# Reading a binding site: a nanobody against a PqqD family protein

A phenylalanine on one of the target's helices gives this site its character: a broad, greasy aromatic ring with acidic residues close by. A binder here has to satisfy both oil and negative charge. The target is a PqqD family protein from a Clostridiaceae bacterium, and the chain shown may be only one domain of it. The binder is a nanobody, a single antibody domain that meets its target mainly through three loops, CDR1 to CDR3.

Target sequence: MRVNQNFVLRKIRDAYIIVPLGEAIKKANGIMVLNETGAYIFEVLQEEKGFEELVSCIMREYEVPLEIAKSDASDFLEELKTFGILMEEE

Starting nanobody: EVQLQASGGGLVQAGGSLRLSCAASRSLTGYKINGWYRQAPGKQRELVASISKRDIEYYPDSVKGRFAISRDNAENTVYLQMNSLKPEDTAVYYCNTKDYRGNDFWGQGTQVTVSS

Computed backbone of the complex, before any changes:
């Protein structure tokens, strides 16, 4: 799993905004705003990661139980995928 | 089934602000997405803001930078702060909740009228 290189993250005040670049600009109909946890996941996924690797990163960063980390990872990945930000790499 | 009641609409001059509220009859923590939609006469209903369970927000270009959605899970309420209102924002505004099974739950609309 990896974020699409045509999207970048910008911080504005207390929010993180996903900004489309290149060809993604033509497909953008609006803006997406992430909280800090979503921004962290976005940054971790700048490199290809497996689901278990992502869960481990979340547990380490936030010191949360395994089940909470799995739930957060799954929900954020689904949302990123729904908005076309996530690439499914082999 | 969750029941939604929207309020806070009214008449406001262009450039003004309104805050809409959507009270839910039960906890919103079990739902996938909360959203605000609007429908002007003769037009299709359109999404103007959404917030996911994990607080990812979405805004179409027509309202970005002017509208802000928020959710208070303790009060089971979703808000829409509308700033810098324009006459083209005149519409009936509806709140919506979507569950993980794909079911939509709609509130009654609240009229927003922006005079020039």
């Amino acid at each position: 799993m990896r974020v699409n290189q045509n999207f970048v993250l910008r911080k504005i005040r207390d929010a993180y905004i996903i900004v489309p670049l290149g060809e993604a600009i033509k497909k953008a109909n609006g803006i997406m705003v992430l909280n800090e946890t979503g921004a962290y996941i976005f940054e971790v996924l700048q490199e290809e990661k497996g689901f278990e690797e992502l869960v481990s990163c979340i547990m380490r960063e936030y010191e949360v139980p395994l089940e909470i980390a799995k739930s957060d990872a799954s929900d954020f990945l689904e949302e990123l995928k729904t908005f076309g930000i996530l690439m499914e790499e082999e | 089934e969750v029941q939604l009641q929207a309020s806070g609409g009214g008449l406001v001059q262009a450039g003004g602000s309104l805050r809409l509220s959507c009270a839910a009859s039960r906890s919103l923590t079990g739902y996938k997405i909360n959203g605000w939609y609007r429908q002007a006469p003769g037009k299709q209903r359109e999404l103007v803001a959404s917030i996911s369970k994990r607080d990812i927000e979405y805004y179409p270009d027509s309202v970005k930078g002017r509208f802000a959605i928020s959710r208070d899970n303790a009060e089971n309420t979703v808000y829409l702060q509308m700033n810098s209102l324009k006459p083209e924002d005149t519409a009936v505004y509806y709140c919506n909740t979507k569950d993980y099974r794909g079911n939509d739950f709609w509130g009654q609309g609240t009229q927003v009228t922006v005079s020039s």

Residues are numbered sequentially along each chain, not by an antibody scheme. Every structure and every effect on binding described here is a plausible estimate from a structure prediction model; nothing was measured.

The phenylalanine is the target's F83. Near it run a strand, G30 to L34, and a helix carrying the acids D72, D75, E78 and E79. In the starting model, the nanobody's CDR2 lay along that strand. Its E57 and Y59 paired backbone to backbone with the target's V33 and I31, while Y58 covered F83 and I56 covered L34 and F76. R54 reached D72 and D75, S52 hydrogen-bonded to E79, and K32 in CDR1 faced E78.

Each variant below was built from the best design so far, called the parent. A variant predicted to be better became the new parent; otherwise the parent stayed.

## 1. K32R, E57G, Y59H

Predicted outcome: a large loss of affinity, so the parent stayed. In the parent, K32 formed a salt bridge with the target's E78, while E57 and Y59 paired with the strand and packed on it. The model gave no trustworthy placement for the new side chains. K32R kept the positive charge, so the likelier trouble was the loss of side-chain bulk against V33 and I31, though the three changes cannot be separated.

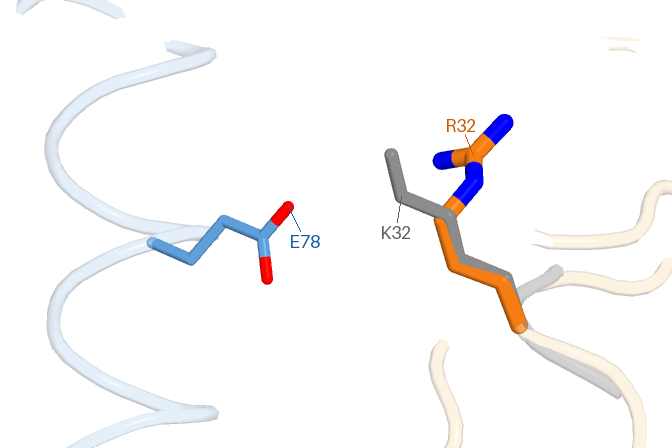
Close-up of K32R laid onto the parent's pose, with the old side chain in gray, the new one in orange and the target's E78 in blue. In every panel, a dashed line is a polar contact in that particular model; the description keeps to bonds found in a majority of the models.

## 2. K32A, D55G, E57T

Predicted affinity class: badly compromised. The parent was kept. K32 had been bound to the target's E78 by opposite charges, and alanine has no charge to offer, which probably contributed to the loss. D55 had made only light contact with the target's V33 and N35, so D55G had little to give up there. E57T altered the side chain resting on V33. No reliable new contacts were modelled.

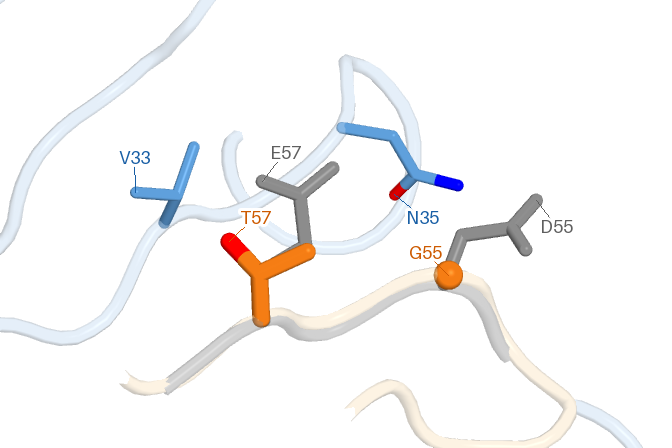
Close-up of D55G and E57T laid onto the parent's pose, with the target's V33 and N35.

## 3. Y58Q, Y59M

The modelled interaction lost much of its strength against the parent, which remained in place. Y58 had packed on the target's G30, I31 and F83, and its neighbour Y59 on I31 and V33. The polar amide of Q58 was probably a poor match for the ring of F83. Y59M kept a greasy side chain but gave up the aromatic ring. The new pose was too uncertain to divide the blame.

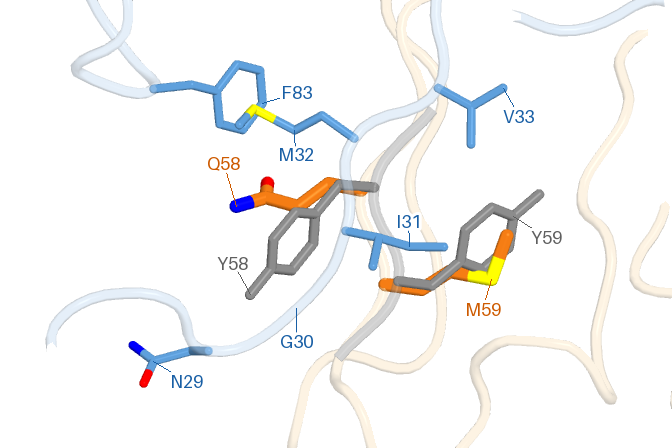
Close-up of Y58Q and Y59M laid onto the parent's pose, with the target's strand residues N29 to V33 and F83.

## 4. K53F, R54D

Predicted outcome: a large loss of affinity, and no change of parent. K53 had no lasting contact with the target. R54, also in CDR2, was far busier: it bridged to the target's D72 and D75, hydrogen-bonded to S71 and packed on F76, and its backbone hydrogen-bonded to N35. R54D set an acid before two acids, so repulsion is the likely reason. The effect of K53F could not be isolated.

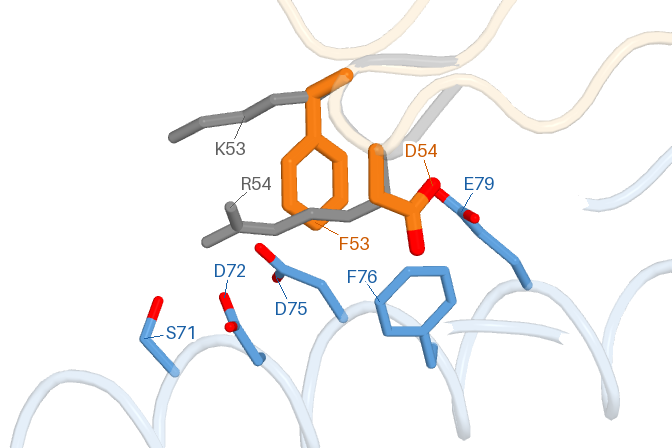
Close-up of K53F and R54D laid onto the parent's pose, with the target's S71, D72, D75, F76 and E79.

## 5. R54K, I56P

Predicted affinity class: badly compromised. The parent carried on unchanged. R54K preserved the positive charge facing the target's D72 and D75, so charge alone does not explain the result. I56 had packed on the target's L34, F76 and E79, and proline is a smaller side chain with less surface to cover them. That may be the larger part of the loss, but the model left the new contacts unresolved.

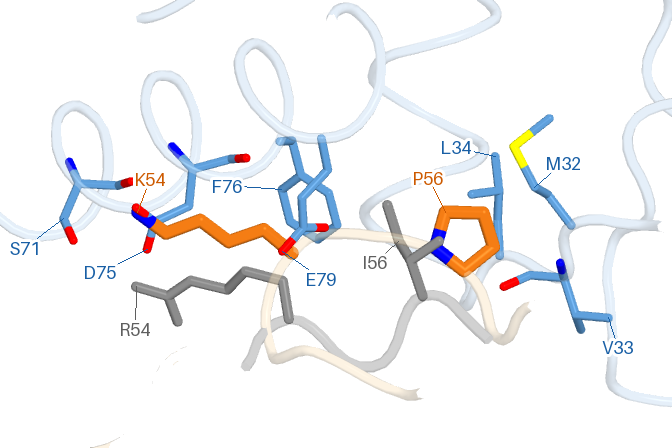
Close-up of R54K and I56P laid onto the parent's pose, with the target's M32, V33, L34, S71, D75, F76 and E79.

## 6. D55Y, Y59I

The modelled interaction lost strength against the parent, plainly but not drastically, and the parent stayed. D55 sat at the margin of the contact, near the target's V33 and N35, and D55Y put a large ring there. Y59I removed a ring that had packed on I31 and V33. Isoleucine is greasy but smaller than tyrosine, so thinner cover of the strand is a reasonable guess. Neither new side chain was placed with confidence.

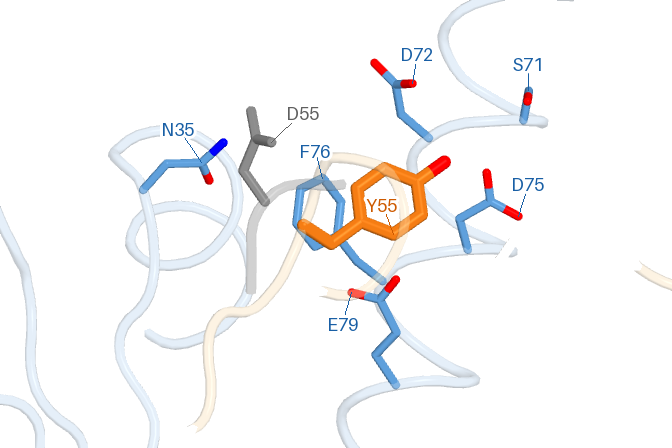
Close-up of D55Y laid onto the parent's pose, with the target's N35, S71, D72, D75, F76 and E79.

## 7. K32H, R54N

Predicted outcome: a plain loss of affinity, leaving the parent as it was. Both changes touched positively charged residues that faced acids, K32 toward the target's E78 and R54 toward D72 and D75. Histidine is often uncharged near neutral pH, so its attraction to E78 was probably weaker. Asparagine has no charge at all, but with both residues changed at once, its share of the loss is unknown.

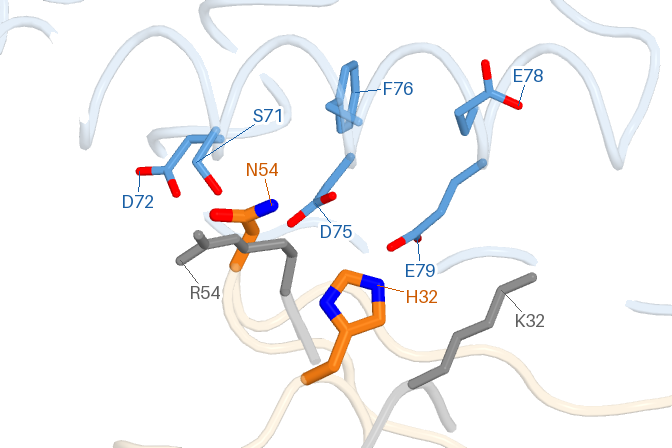
Close-up of K32H and R54N, with the target's S71, D72, D75, F76, E78 and E79.

## 8. D55N, Y58D, Y59F

Predicted affinity class: badly compromised. The parent was retained. D55N was a modest change at a residue with little contact. Y58D was drastic, replacing a ring that had lain on the target's F83 with a small, charged acid. Charge against an aromatic, greasy surface is the likeliest fault. Y59F removed only a hydroxyl from the ring over I31 and V33, and the model does not show whether that mattered.

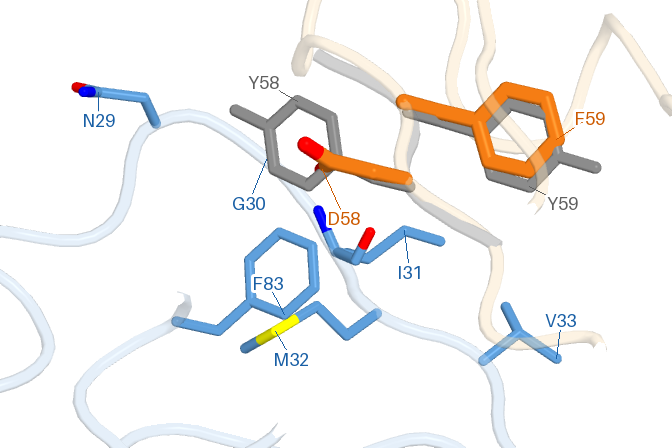
Close-up of Y58D and Y59F laid onto the parent's pose, with the target's strand residues N29 to V33 and F83.

## 9. S52V, Y58W, Y59L

The modelled interaction lost much of its strength against the parent, which was not replaced. S52, in CDR2, had hydrogen-bonded to the target's E79. Valine has a similar compact shape but no hydroxyl, so that bond had no obvious substitute. Y58W kept an aromatic ring near F83, and Y59L kept a greasy side chain near I31 and V33. The old contacts do not reveal which of the three did most harm.

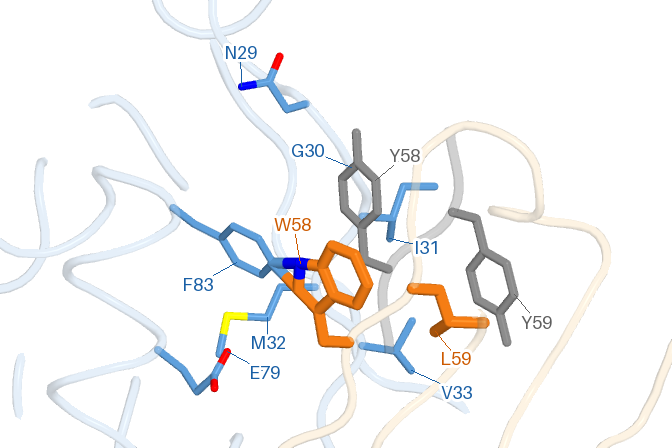
Close-up of Y58W and Y59L, with the target's strand residues N29 to V33, E79 and F83.

## 10. S52N, E57M, Y59R

Predicted outcome: a large loss of affinity; the parent held its place. S52N could in principle still hydrogen-bond to the target's E79, and E57M offered V33 a greasy partner. Y59R was the sharpest break, trading a ring packed on I31 and V33 for a long charged chain. Charge against those two greasy residues is the likeliest problem, though the variant's contacts could not be read.

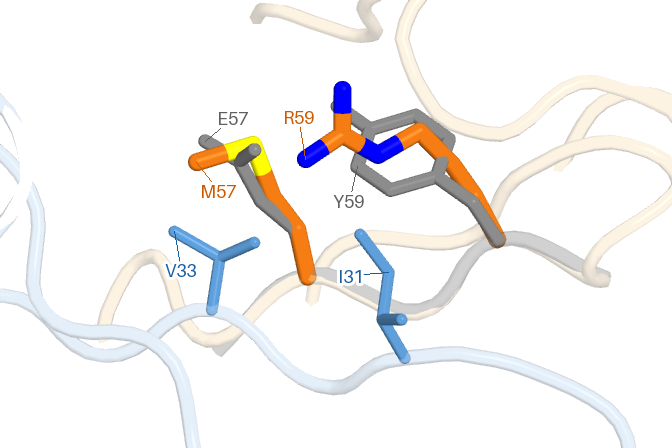
Close-up of E57M and Y59R laid onto the parent's pose, with the target's I31 and V33.

## 11. D55P, E57S

Predicted affinity class: badly compromised. The parent went forward untouched. D55 had only grazed the target's V33 and N35, so its lost contacts explain little. E57 had packed on V33 as well as pairing with it through the backbone, and serine is much smaller, so some of that cover was probably lost. The two changes came together, and no dependable pose tells them apart.

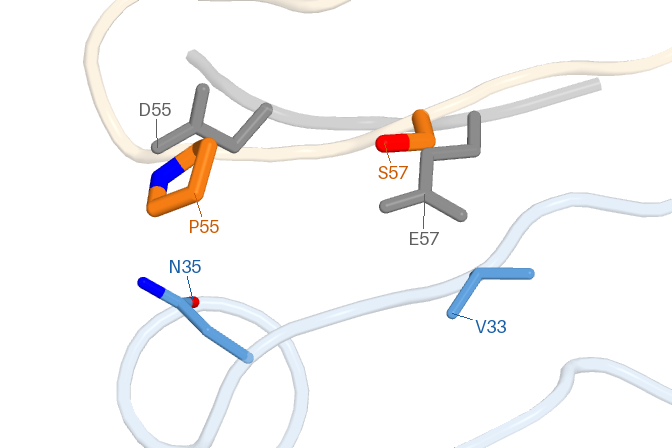
Close-up of D55P and E57S, with the target's V33 and N35.

## 12. I56V, E57D, Y59M

The modelled interaction lost much of its strength against the parent, which stayed. All three replacements resembled the originals in charge or greasiness. I56V was slightly smaller where I56 had met the target's L34, F76 and E79. E57D kept the acid on a shorter chain, and Y59M dropped the ring over I31 and V33. Several small losses of cover may have added up, but that is only an inference.

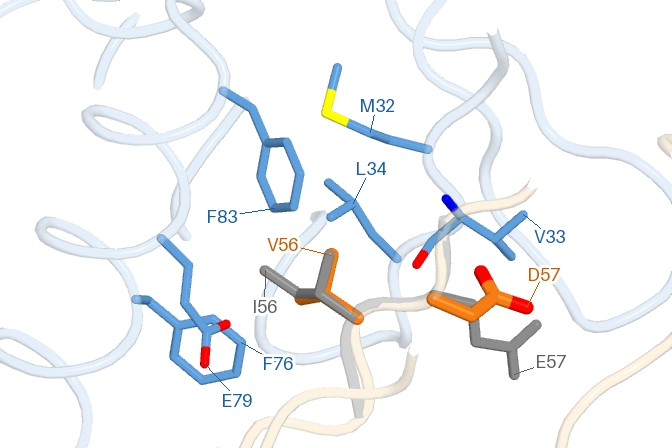
Close-up of I56V and E57D laid onto the parent's pose, with the target's M32, V33, L34, F76, E79 and F83.

## 13. R54D, I56D, E57T

Predicted outcome: a large loss of affinity, with the parent unchanged. R54D again put an acid opposite the target's D72 and D75. I56D placed another where a greasy side chain had covered L34 and F76 beside E79. Added negative charge on an already acidic surface is the natural explanation. E57T removed an acid near V33, and its own effect stayed hidden.

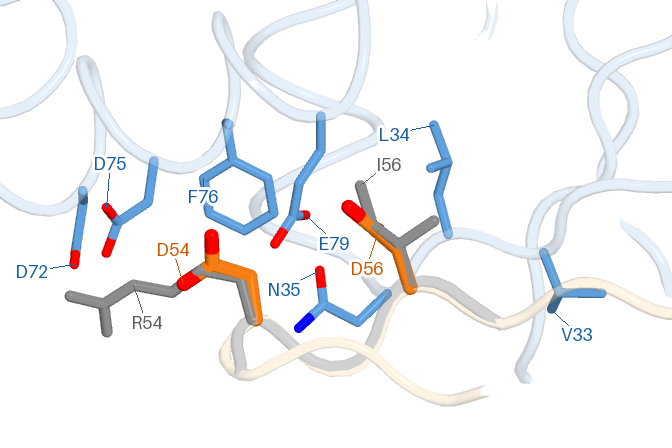
Close-up of R54D and I56D laid onto the parent's pose, with the target's V33, L34, N35, D72, D75, F76 and E79.

## 14. S52T, E57K

Predicted affinity class: greatly improved. Both changes were carried into the new parent. T52 kept the hydrogen bond to the target's E79 and also packed on E79 and F83, contacts that threonine's extra methyl group could help supply. K57 kept the backbone pairing with V33 but no longer packed on it. Its positive charge may suit the acidic surroundings, although no salt bridge was modelled. The two contributions remain unseparated.

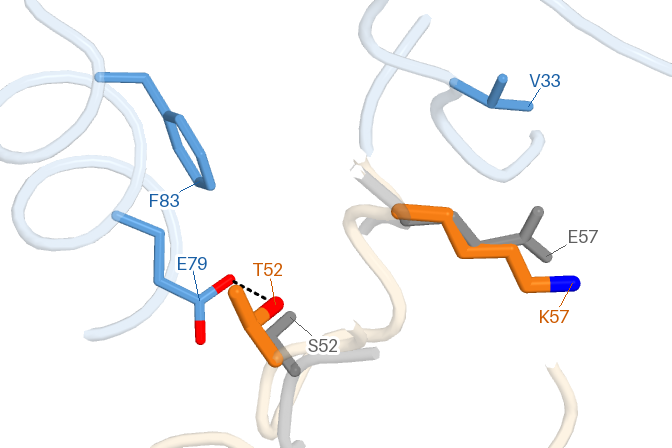
Close-up of S52T and E57K, with the target's V33, E79 and F83.

## 15. I56W, Y58L

The modelled interaction gained clear strength over the parent, and both changes were kept. I56 had by then been packing on the target's L34, F76 and F83. W56 packed on L34, G38, I41, D75 and F76, and hydrogen-bonded to N35. Y58 had covered G30 and F83; L58 covered M32, T82 and F83 instead. A backbone bond between the binder's D61 and the target's N29 disappeared. The broad, greasy tryptophan probably helped, but Y58L came with it.

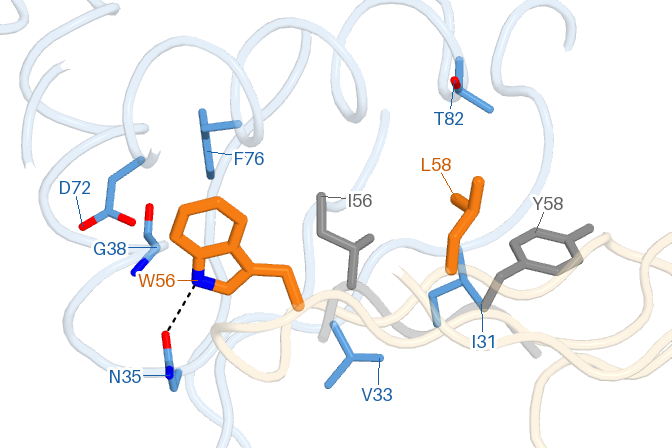
Close-up of I56W and Y58L, with the target's I31, V33, N35, G38, D72, F76 and T82.

## 16. R54D, K57T

Predicted outcome: a large loss of affinity, so the parent kept both residues. R54 was now bridging to the target's D72 alone, with its backbone still bonded to N35. An acid in its place would repel D72. K57T also removed a positive charge, while the pairing of K57 with V33 had run through the backbone. The new arrangement was not modelled with confidence, so the shares stay unknown.

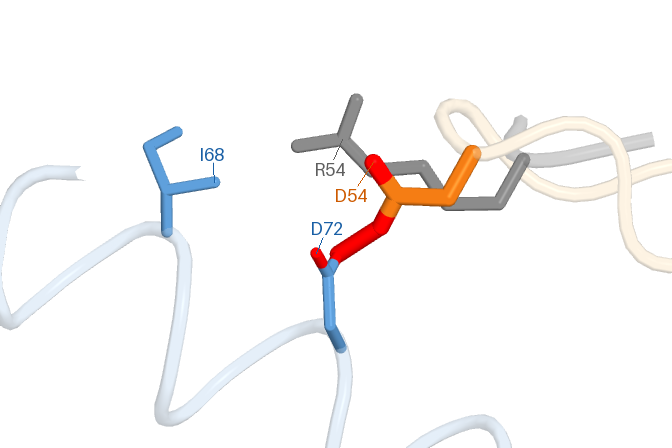
Close-up of R54D, with the target's I68 and D72.

## 17. I33L, R54M, L58G

Predicted affinity class: clearly improved. All three changes entered the new parent. I33L, in CDR1, made the same faint contact with the target's E79 as before. M54 lost the salt bridge to D72 but packed on T37 and D72, and its backbone bond to N35 survived. G58 gave up most of the cover over M32, T82 and F83. Meanwhile the binder's L47 came to pack on F83, and S50 hydrogen-bonded to E79. The smaller glycine may have made room for this, but the changes were not tested apart.

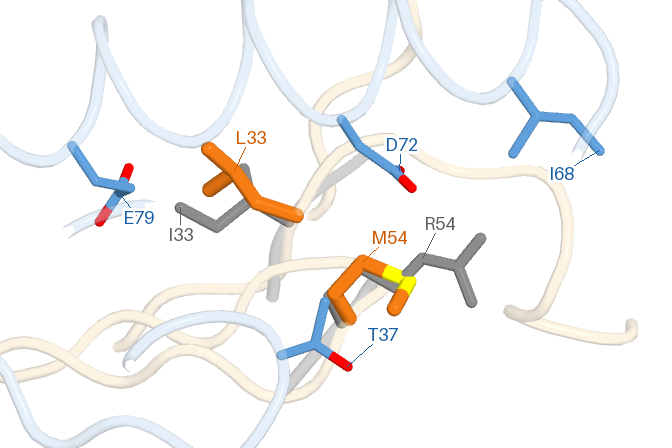
Close-up of I33L and R54M, with the target's T37, I68, D72 and E79.

## The final design

The last variant was the overall best, with a predicted affinity far above the start. It carried I33L, S52T, R54M, I56W, E57K and Y58G.

Final nanobody: EVQLQASGGGLVQAGGSLRLSCAASRSLTGYKLNGWYRQAPGKQRELVASITKMDWKGYPDSVKGRFAISRDNAENTVYLQMNSLKPEDTAVYYCNTKDYRGNDFWGQGTQVTVSS

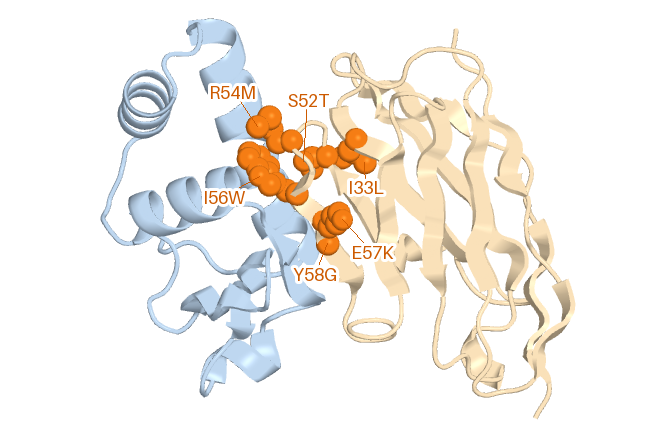
The whole final complex, with the target in pale blue, the binder in pale orange and the side chains that differ from the start as orange spheres.

## What this target wants from a binder

The predictions favor a CDR2 that runs along the target's strand. Binder positions 57 and 59 pair with V33 and I31 through the backbone. At 59, tyrosine also packs on the strand, and every replacement tried there came with a loss, though never alone. At 57, lysine was the only replacement to accompany a gain; glycine, threonine, methionine, serine and aspartate did not.

Position 56 seems to want a large, greasy, aromatic side chain over L34, G38, I41 and F76. Tryptophan came with a gain there, while proline, valine and aspartate came with losses. Position 52 seems to suit a small side chain with a hydroxyl, facing E79. In CDR1, lysine at 32 meets E78 and packs on D75, and no substitute tried there came with a gain. In CDR3, Y100, never altered, packs on D75 and hydrogen-bonds to it.

Position 54 calls for more caution. Aspartate there came with a large loss each time, as expected beside D72, yet methionine was part of an improvement, so a positive charge does not look essential in the final setting. Position 58 accepted leucine and then glycine, with L47 taking over at F83, whereas aspartate and glutamine came with losses.

The main thing to avoid is added negative charge facing the helix acids, followed by polar or charged groups against F83 and the strand. Since every variant combined changes, these are leanings to test one at a time, not rules.